# Recognition of an OmpH family protein by a minibinder

The target is an OmpH family outer membrane protein from an unclassified Thiomonas, possibly a single domain of it: MAHSPLPSSLVPENAKARGLPALARALRQALRPLLCAAMLGSAGLAQAAGAPARIGYIDIERVLQESAPARQEAQQLRQEFLPRSQKIKAMEQDLAAQRAKLQDNSLVMSEDQRITARTRITELAQHIQDAKQAFNEDLDTQRSADIQSLLKRARLVVKRIAAQRHLDAVFQSAVYIDPKLDLTNTVIQALAQPGAGKDAKP

The starting design is a 78-residue minibinder: MKRKELRSGDLRVVFEKDDDGKIKITFYYKDDDGNEKTLTYEGDDADDSVIDSAYMDFQLLNPFAFLSYKEFKRLARR

Predicted structure:
């Protein structure tokens, strides 16, 4: 999902509806002004057309894995949810013990005892499954909120670095990037500073 | 025996499946103090309970990894 590539599925097959499909025209129209501006240079951007764009790259997954605030948020999330995970694990151990007890003792149990044991096992298994689903739902909700907060902080740091270095754009995805353009370590180090990327006031 | 490995941050996950359908999921990770730790789940690939429990711990060990339950389950079973 979040690591998943942005779909290249935006390569549109509808481009052939009119010989020059609306999407192909839109892309050509967007690319043609950029290409024409680059080629003609004199169309009001002569100074900018001769200068190469300054770009950067950031590996956002590394920022979310390695930055200090990300590690702190991950630790807090684990501490908050670990007791629920341990409780579910204890219920699973209880279920396994009840199943083993039924298997080992069935020859000395009455029919009523076997029915009662199977009912308890079925009910416990359902409770465990419900607890796992609730755990995953709650964790997904909190994780998504934490990721958005971390991304907001990272964007503020990236914006500051881009301003300092006069960058025109910073990309999150590239087929290839020259390591000199890679800002990831710089952003991670900047996020280690207290208060970095935080909005100091409402 | 089929073996797959995935790495995300400090977490390394090894998926193993033998010819009988027995699966083993092993997490190699660092705890909050930096100590290297191992956590192992074993079971039958027909039993989602093992995979569900492993995925719960995967999310706790690396909350900000971009790997869905469906993808995790596929790795465990393939």
């Amino acid at each position: 999902m979040a690591h998943s590539p942005l779909p290249s599925s935006l390569v549109p097959e509808n481009a052939k509806a009119r010989g020059l499909p609306a999407l192909a025209r839109a892309l050509r129209q967007a690319l043609r002004p950029l290409l024409c501006a680059a080629m003609l240079g004199s169309a009001g951007l002569a100074q900018a057309a001769g200068a190469p764009a300054r770009i950067g790259y950031i590996d956002i997954e590394r920022v979310l894995q390695e930055s200090a605030p990300a590690r702190q948020e991950a630790q807090q999330l684990r501490q908050e949810f670990l007791p629920r995970s341990q409780k579910i694990k204890a219920m699973e151990q209880d279920l396994a013990a009840q199943r083993a007890k039924l298997q080992d003792n069935s020859l000395v149990m009455s029919e009523d005892q076997r029915i009662t044991a199977r009912t308890r096992i079925t009910e416990l298994a359902q409770h465990i499954q419900d607890a796992k689903q609730a755990f995953n739902e709650d964790l997904d909700t909190q994780r998504s909120a934490d990721i958005q907060s971390l991304l907001k902080r990272a964007r503020l740091v990236v914006k500051r670095i881009a301003a300092q270095r006069h960058l025109d754009a910073v990309f999150q995805s590239a087929v290839y990037i020259d390591p000199k353009l890679d800002l990831t370590n710089t952003v991670i180090q900047a996020l280690a500073q207290p208060g970095a990327g935080k909005d100091a006031k409402p | 025996m089929k073996r797959k490995e995935l790495r995300s941050g400090d977490l390394r996950v090894v998926f193993e499946k033998d010819d009988d359908g027995k699966i083993k999921i092993t997490f190699y990770y660092k705890d909050d103090d930096g100590n290297e730790k191992t956590l192992t789940y074993e079971g039958d690939d027909a039993d989602d309970s093992v995979i569900d429990s492993a995925y719960m711990d995967f999310q706790l060990l690396n909350p900000f990894a971009f790997l869905s339950y469906k993808e995790f389950k596929r790795l465990a079973r393939r």

The site is a helical surface where the target's nonpolar A70, A74, F135, I147 and L150 lie among charged residues such as R78, K132 and R143. The binder meets it with its first helix and the loop that follows. All structures and binding outcomes here are predicted by computation; none is measured. The starting design serves as the first lead.

## 1. M56→I

With M56→I in the binder's first helix, predicted affinity is essentially unchanged. Methionine rests against target S85, I88, K132 and F135, while the shorter, branched isoleucine reaches only K132 and F135. Those remaining nonpolar contacts may suffice. The edit is not kept.

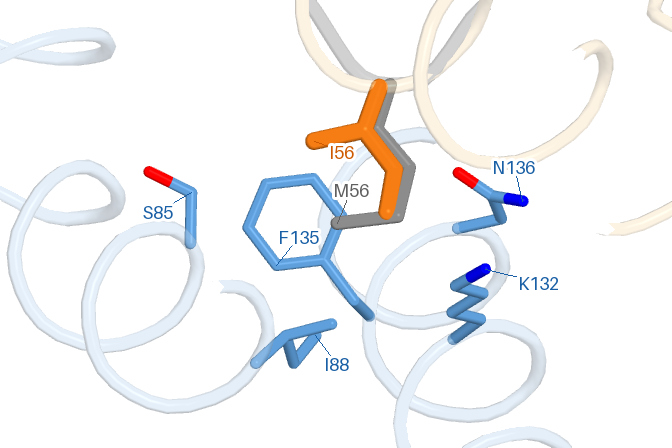
M56→I near target S85, I88, K132 and F135, with the old side chain gray, the new one orange and target residues blue. Here and below, any dashes link polar atoms that lie close in one sampled model; the discussion ignores those that don't recur across predictions.

## 2. P63→E

The loop edit P63→E ranks level with the current lead and is set aside. Proline touches target A74 and hydrogen-bonds through its backbone to R143; glutamate lies against R78 instead. As the binder shifts, its F66 gains contact with target R143 and I147, perhaps compensating.

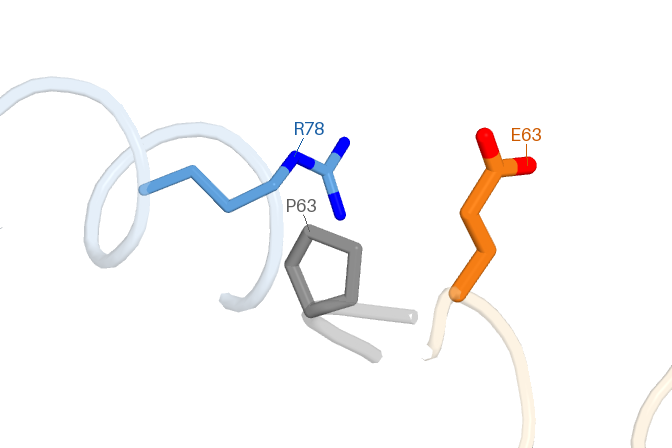
P63→E beside target R78, with the old binder overlaid on the new pose.

## 3. D32→E and F66→G

Combining D32→E with F66→G gives a poorer predicted binder, so neither is retained. Binder position 32, previously without a stable contact, now hydrogen-bonds to target Q75. Glycine gives up phenylalanine's packing against target E61 and L64 and may loosen the loop, though the paired edits leave the cause open.

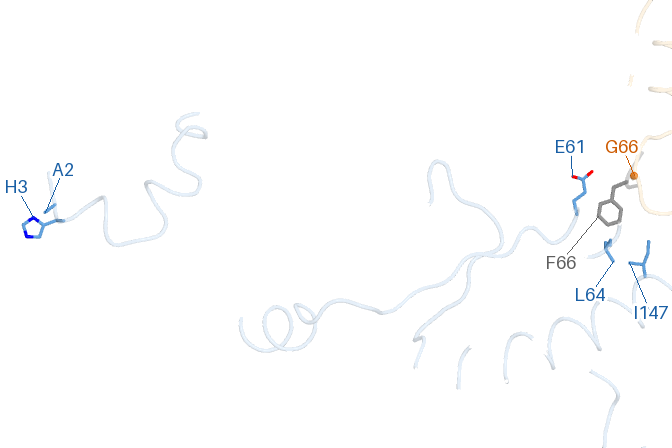
F66→G with target E61, L64 and I147.

## 4. D32→N and M56→Q

Predicted affinity decreases with D32→N and M56→Q, and both are dropped. Asparagine touches target Q75, but glutamine keeps only F135 of methionine's partners, and binder S49 and S53 lose hydrogen bonds to target K132. A polar amide may suit this partly nonpolar patch less well than methionine or isoleucine.

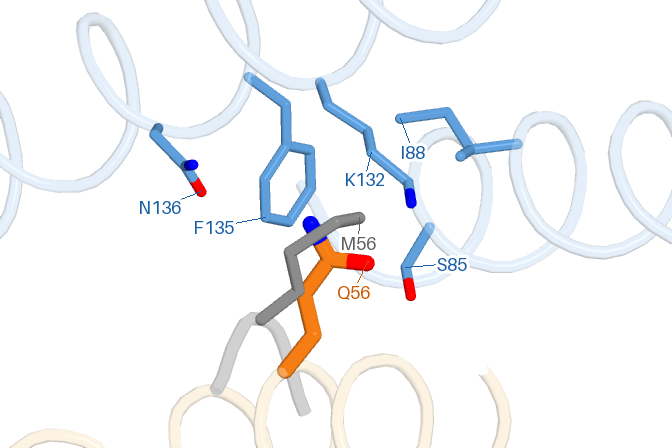
M56→Q among target S85, I88, K132 and F135.

## 5. D52→N and F64→I

The variant with D52→N and F64→I is expected to be a weaker binder and is discarded. Binder position 52 still lies against target K132, now without a complementary charge. The phenylalanine ring sits among target A70, E73, A74, I147 and L150, whereas isoleucine touches only target L64. Leaving that pocket is a plausible cost.

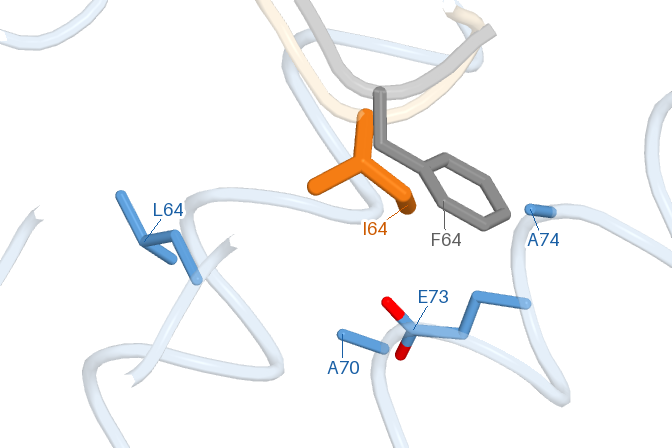
F64→I near target L64, A70, E73 and A74, with the old binder overlaid on the new pose.

## 6. D32→L and F64→E

D32→L together with F64→E ranks lower, leaving the current lead in place. Leucine finds target Q75 and Q79, but glutamate abandons the pocket and touches only Q65. A carboxylate is probably ill suited to that largely nonpolar space. Binder Q59 also loses its hydrogen bonds to target N136 and R143.

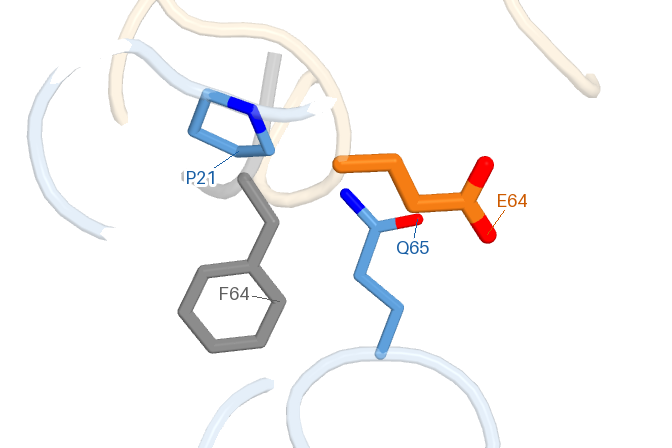
F64→E with target P21 and Q65, the old binder overlaid on the new pose.

## 7. M56→I and F66→Y

Pairing M56→I with F66→Y makes no clear difference to predicted affinity, and neither is adopted. Isoleucine again contacts target K132 and F135, adding a backbone hydrogen bond to N136. Tyrosine trades target E61 and L64 for I147, suggesting that binder position 66 has no fixed partner.

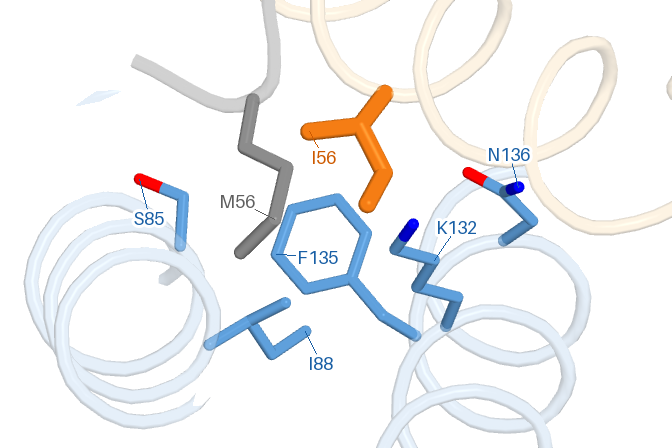
M56→I with target K132, F135 and N136.

## 8. L60→K and F66→R

L60→K with F66→R yields a much poorer predicted binder and is rejected. Leucine originally lies against target R78 and F135, and phenylalanine against E61 and L64. The variant cannot be placed reliably, so its contacts are unknown. Repulsion between the new lysine and target R78 is one possibility.

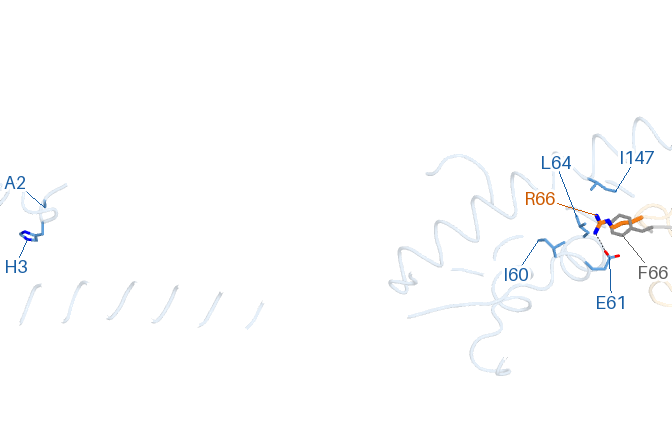
F66→R with target E61, L64 and I147.

## 9. A65→L

Predicted affinity increases with A65→L, and this variant becomes the current lead. Alanine hydrogen-bonds through its backbone to target R143, while leucine only grazes Q65, so direct packing hardly explains the gain.

The benefit may come from a shift of the whole binder. Its D52 forms a salt bridge with target K132, Y41 hydrogen-bonds to K89, and the L60 backbone bonds to R78, although binder S49, S53 and M56 release K132.

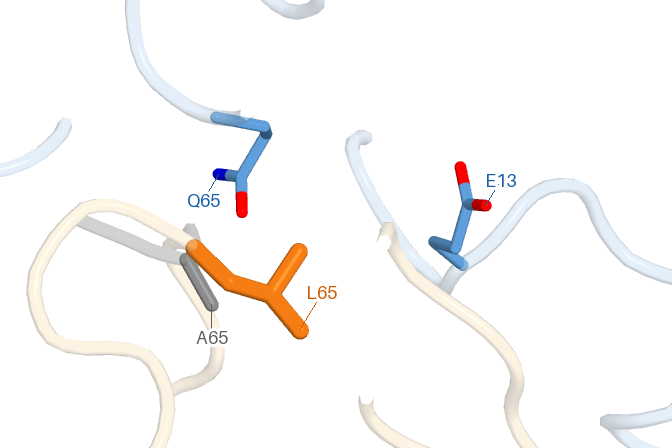
A65→L near target E13 and Q65, with the old binder overlaid on the new pose.

## 10. D32→E and F66→P

The variant carrying D32→E and F66→P ranks far lower and is not kept. In the current lead, binder D32 touches target Q75 and forms a salt bridge with R78; the longer glutamate holds neither. Proline gives up target I147 and only brushes R143. Binder D52 also loses its salt bridge to target K132, so disrupted charge pairing may contribute.

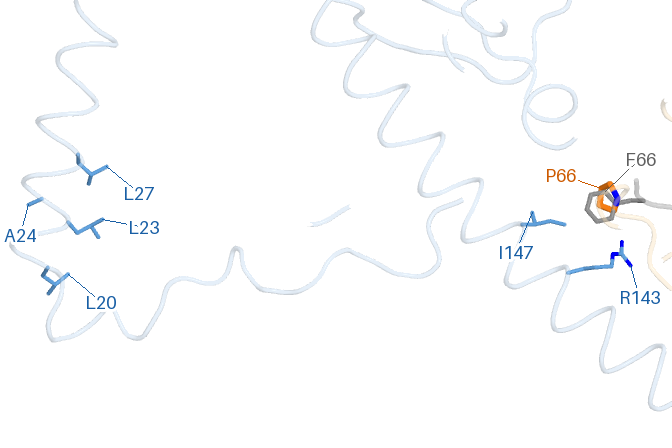
F66→P with target L23, R143 and I147.

## 11. Q59→G and N62→F

Q59→G with N62→F makes a better predicted binder, and both edits enter the current lead. Glutamine's packing on target L139 and hydrogen bond to R143 give way to glancing contacts. Binder position 62 exchanges a hydrogen bond to target Q65 for a backbone bond to R143.

Removing the glutamine side chain may let the helix settle differently: binder S49 bonds to target K132, and D52 to Q129 and N136, while D32 disengages. Neither edit can be credited alone.

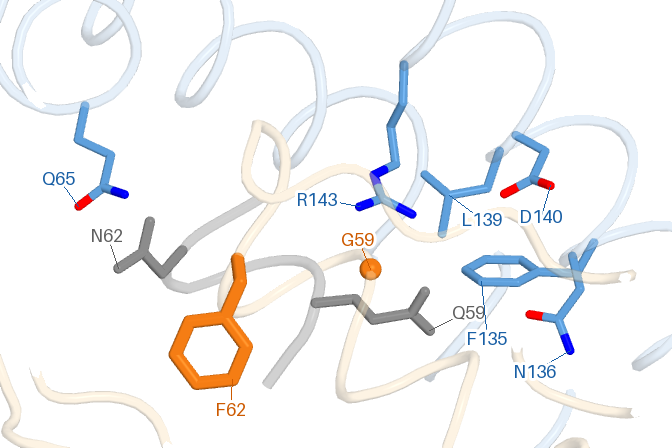
Q59→G and N62→F with target Q65, N136, L139 and R143.

## 12. E5→Y and F66→T

With E5→Y and F66→T, the ranking holds steady and the current lead stays. Binder position 5, on the first strand, makes no lasting target contact either way. Threonine keeps target I147 but loses phenylalanine's contacts with L23, R143 and S144. New packing of binder Y69 on target D140 may help offset this.

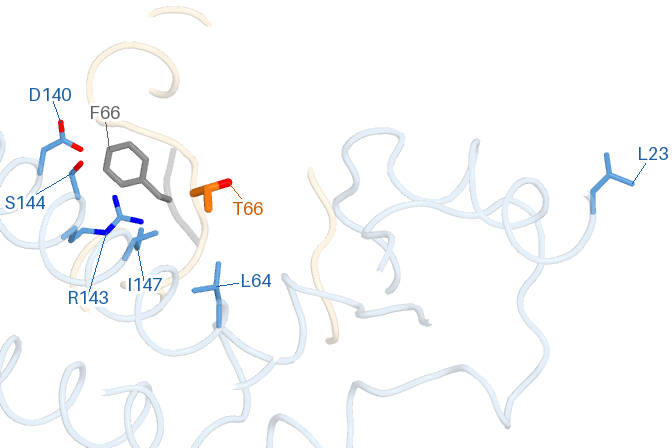
F66→T with target L23, R143, S144 and I147.

## 13. L60→H and L61→M

Predicted affinity decreases sharply with L60→H and L61→M, and both are discarded. The binder's leucines hydrogen-bond through their backbones to target R78, and L60 also contacts R78 and F135. The variant docks differently, with histidine against R78 alone and methionine skimming Q65. A polar ring may be a poor substitute for leucine beside F135.

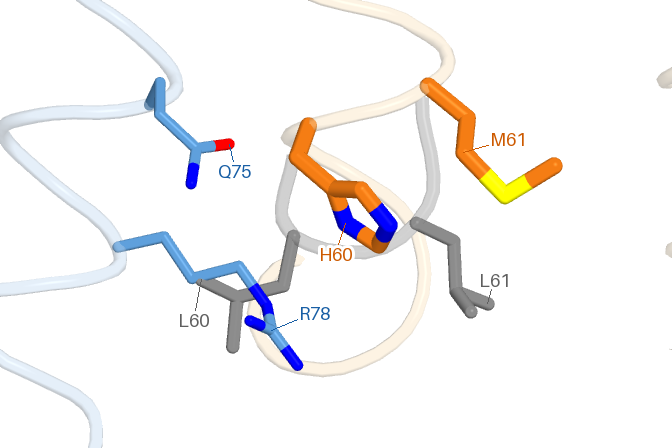
L60→H and L61→M near target Q75 and R78, with the old binder overlaid on the new pose.

## 14. L61→F and F62→Y

L61→F plus F62→Y is expected to be a weaker binder and is not carried forward. Binder positions 61 and 62 lose their backbone hydrogen bonds to target R78 and R143, respectively, keeping only faint contact. The larger side chains may displace the main chain where the helix meets the loop.

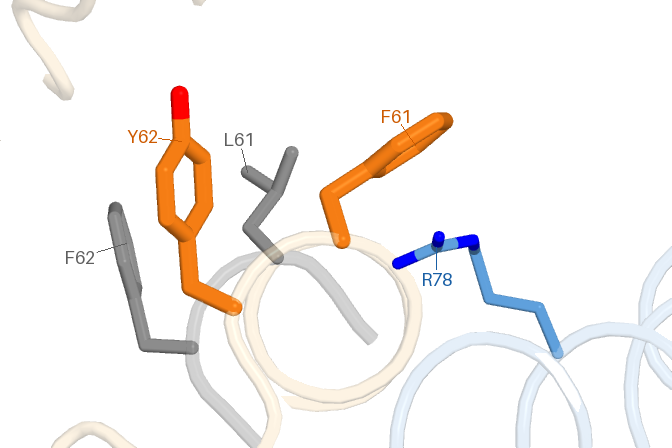
L61→F and F62→Y beside target R78.

## 15. D57→N and F64→W

The combination of D57→N and F64→W ranks about the same, so the current lead stands. Asparagine forfeits aspartate's salt bridge with target K89, and tryptophan contacts Q65 rather than the pocket around A70, I147 and L150. The contacts do not explain why these losses are tolerated.

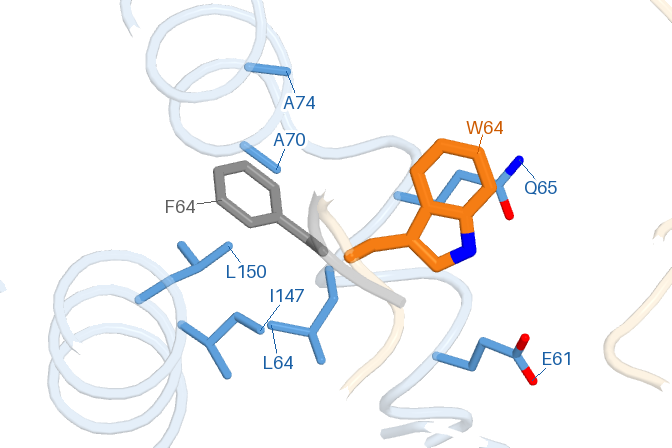
F64→W with target Q65, A70, A74, I147 and L150.

## 16. F58→M and F66→P

The variant with F58→M and F66→P ranks higher and becomes the current lead. Binder position 58 only skims target R143 before and after. Proline sheds phenylalanine's contacts with target L23, R143 and S144 and merely grazes I147. Elsewhere, binder M56 moves from target K132 to K89, F64 adds target L64, and Y69 meets D140.

Proline might stiffen the loop favorably here. It also appears in the much poorer variant 10, so its effect may depend on the accompanying edits.

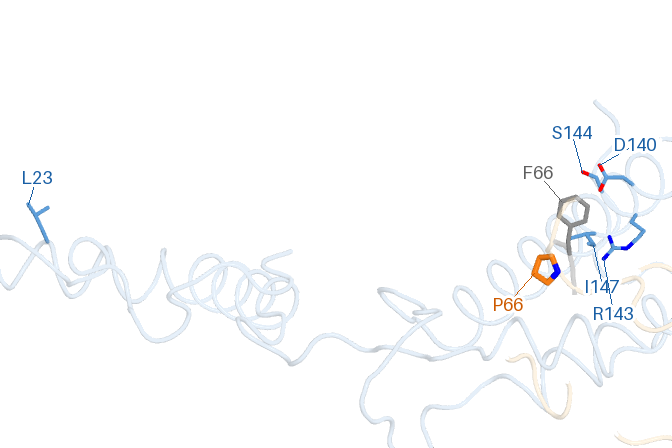
F66→P with target L23, D140, R143 and I147.

## 17. L60→T

L60→T alone is expected to be a much weaker binder and is rejected. Threonine retains leucine's backbone bond to target R78 and its contact with F135, but binder Y55 loses packing on target D140, and F62 its bond to R143. These changes only partly explain so large a drop. The smaller, polar side chain probably fills the space beside F135 poorly, and its branching is less suited to a helix.

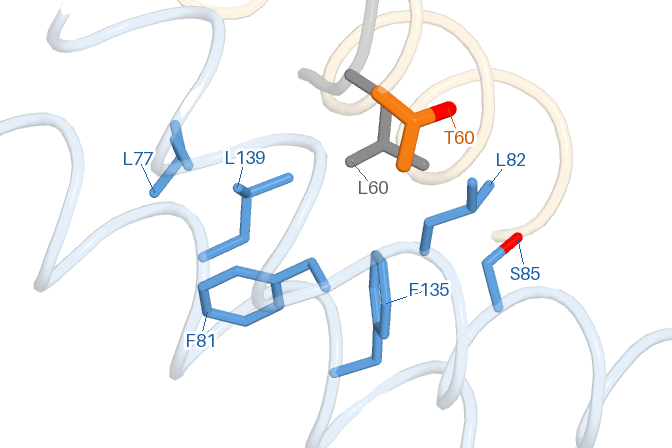
L60→T among target L77, F81, L82, F135 and L139.

## 18. Y55→I and F64→V

Y55→I with F64→V ranks far lower, and neither is kept. Isoleucine still touches target N136 but lacks the hydroxyl for tyrosine's hydrogen bonds to D140 and R143. Valine leaves the pocket for target Q65, and the backbone bonds of binder L61 and F62 to target R78 and R143 disappear. Either edit could contribute.

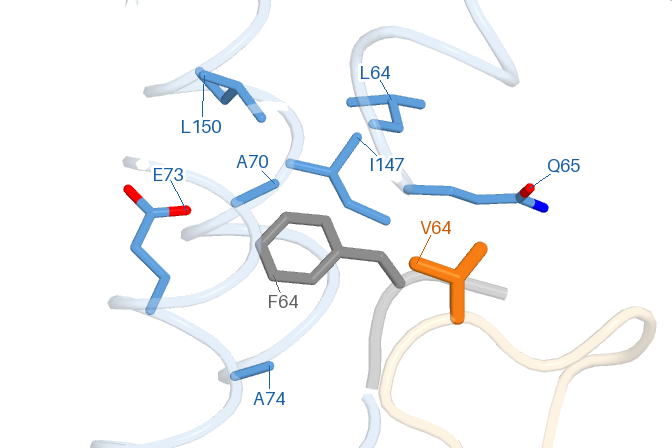
F64→V with target L64, Q65, A70, I147 and L150.

## What the target asks of a binder

The best design overall is variant 16, carrying F58→M, Q59→G, N62→F, A65→L and F66→P. It is a far better predicted binder than the start, with a confidently modelled interface.

Its sequence is: MKRKELRSGDLRVVFEKDDDGKIKITFYYKDDDGNEKTLTYEGDDADDSVIDSAYMDMGLLFPFLPLSYKEFKRLARR

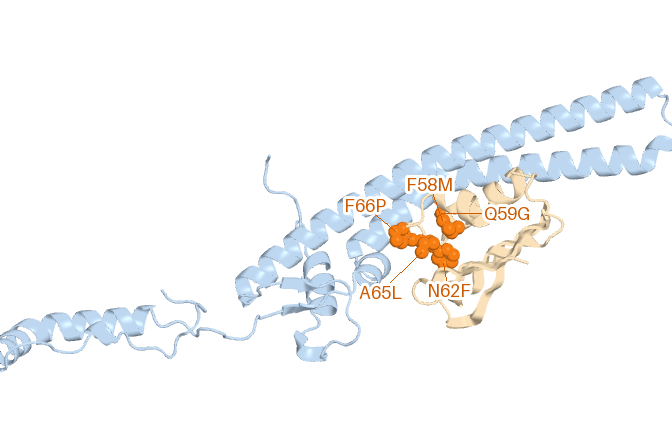
The final complex, with the target pale blue, the binder pale orange and side chains that differ from the start as orange spheres.

The predictions favor nonpolar anchors surrounded by hydrogen bonds. Leucine at binder position 60, against target F135, has the clearest support: every variant replacing it ranks far lower. Position 56 accepts methionine or isoleucine. Position 64 appears to prefer an aromatic residue, with phenylalanine occupying the pocket formed by target L64, A70, I147 and L150, although its replacements all come with other edits.

Around these anchors, binder S49, D52 and S53 offer small polar side chains to target Q129 and K132, and Y55 offers a hydroxyl to D140 and R143. The backbone of binder L60 and L61 holds target R78, while that of F62, P63, L65 and L67 gathers around R143. The retained edits seem to help by adjusting this fit more than by adding side-chain contacts, and position 66 needs no large ring.

The predictions argue against polar or charged residues at binder position 60 and, less certainly, against glutamine at 56, smaller or acidic residues at 64, removal of Y55, and added bulk at 61 and 62 that could disturb the backbone's hold on the target's arginines.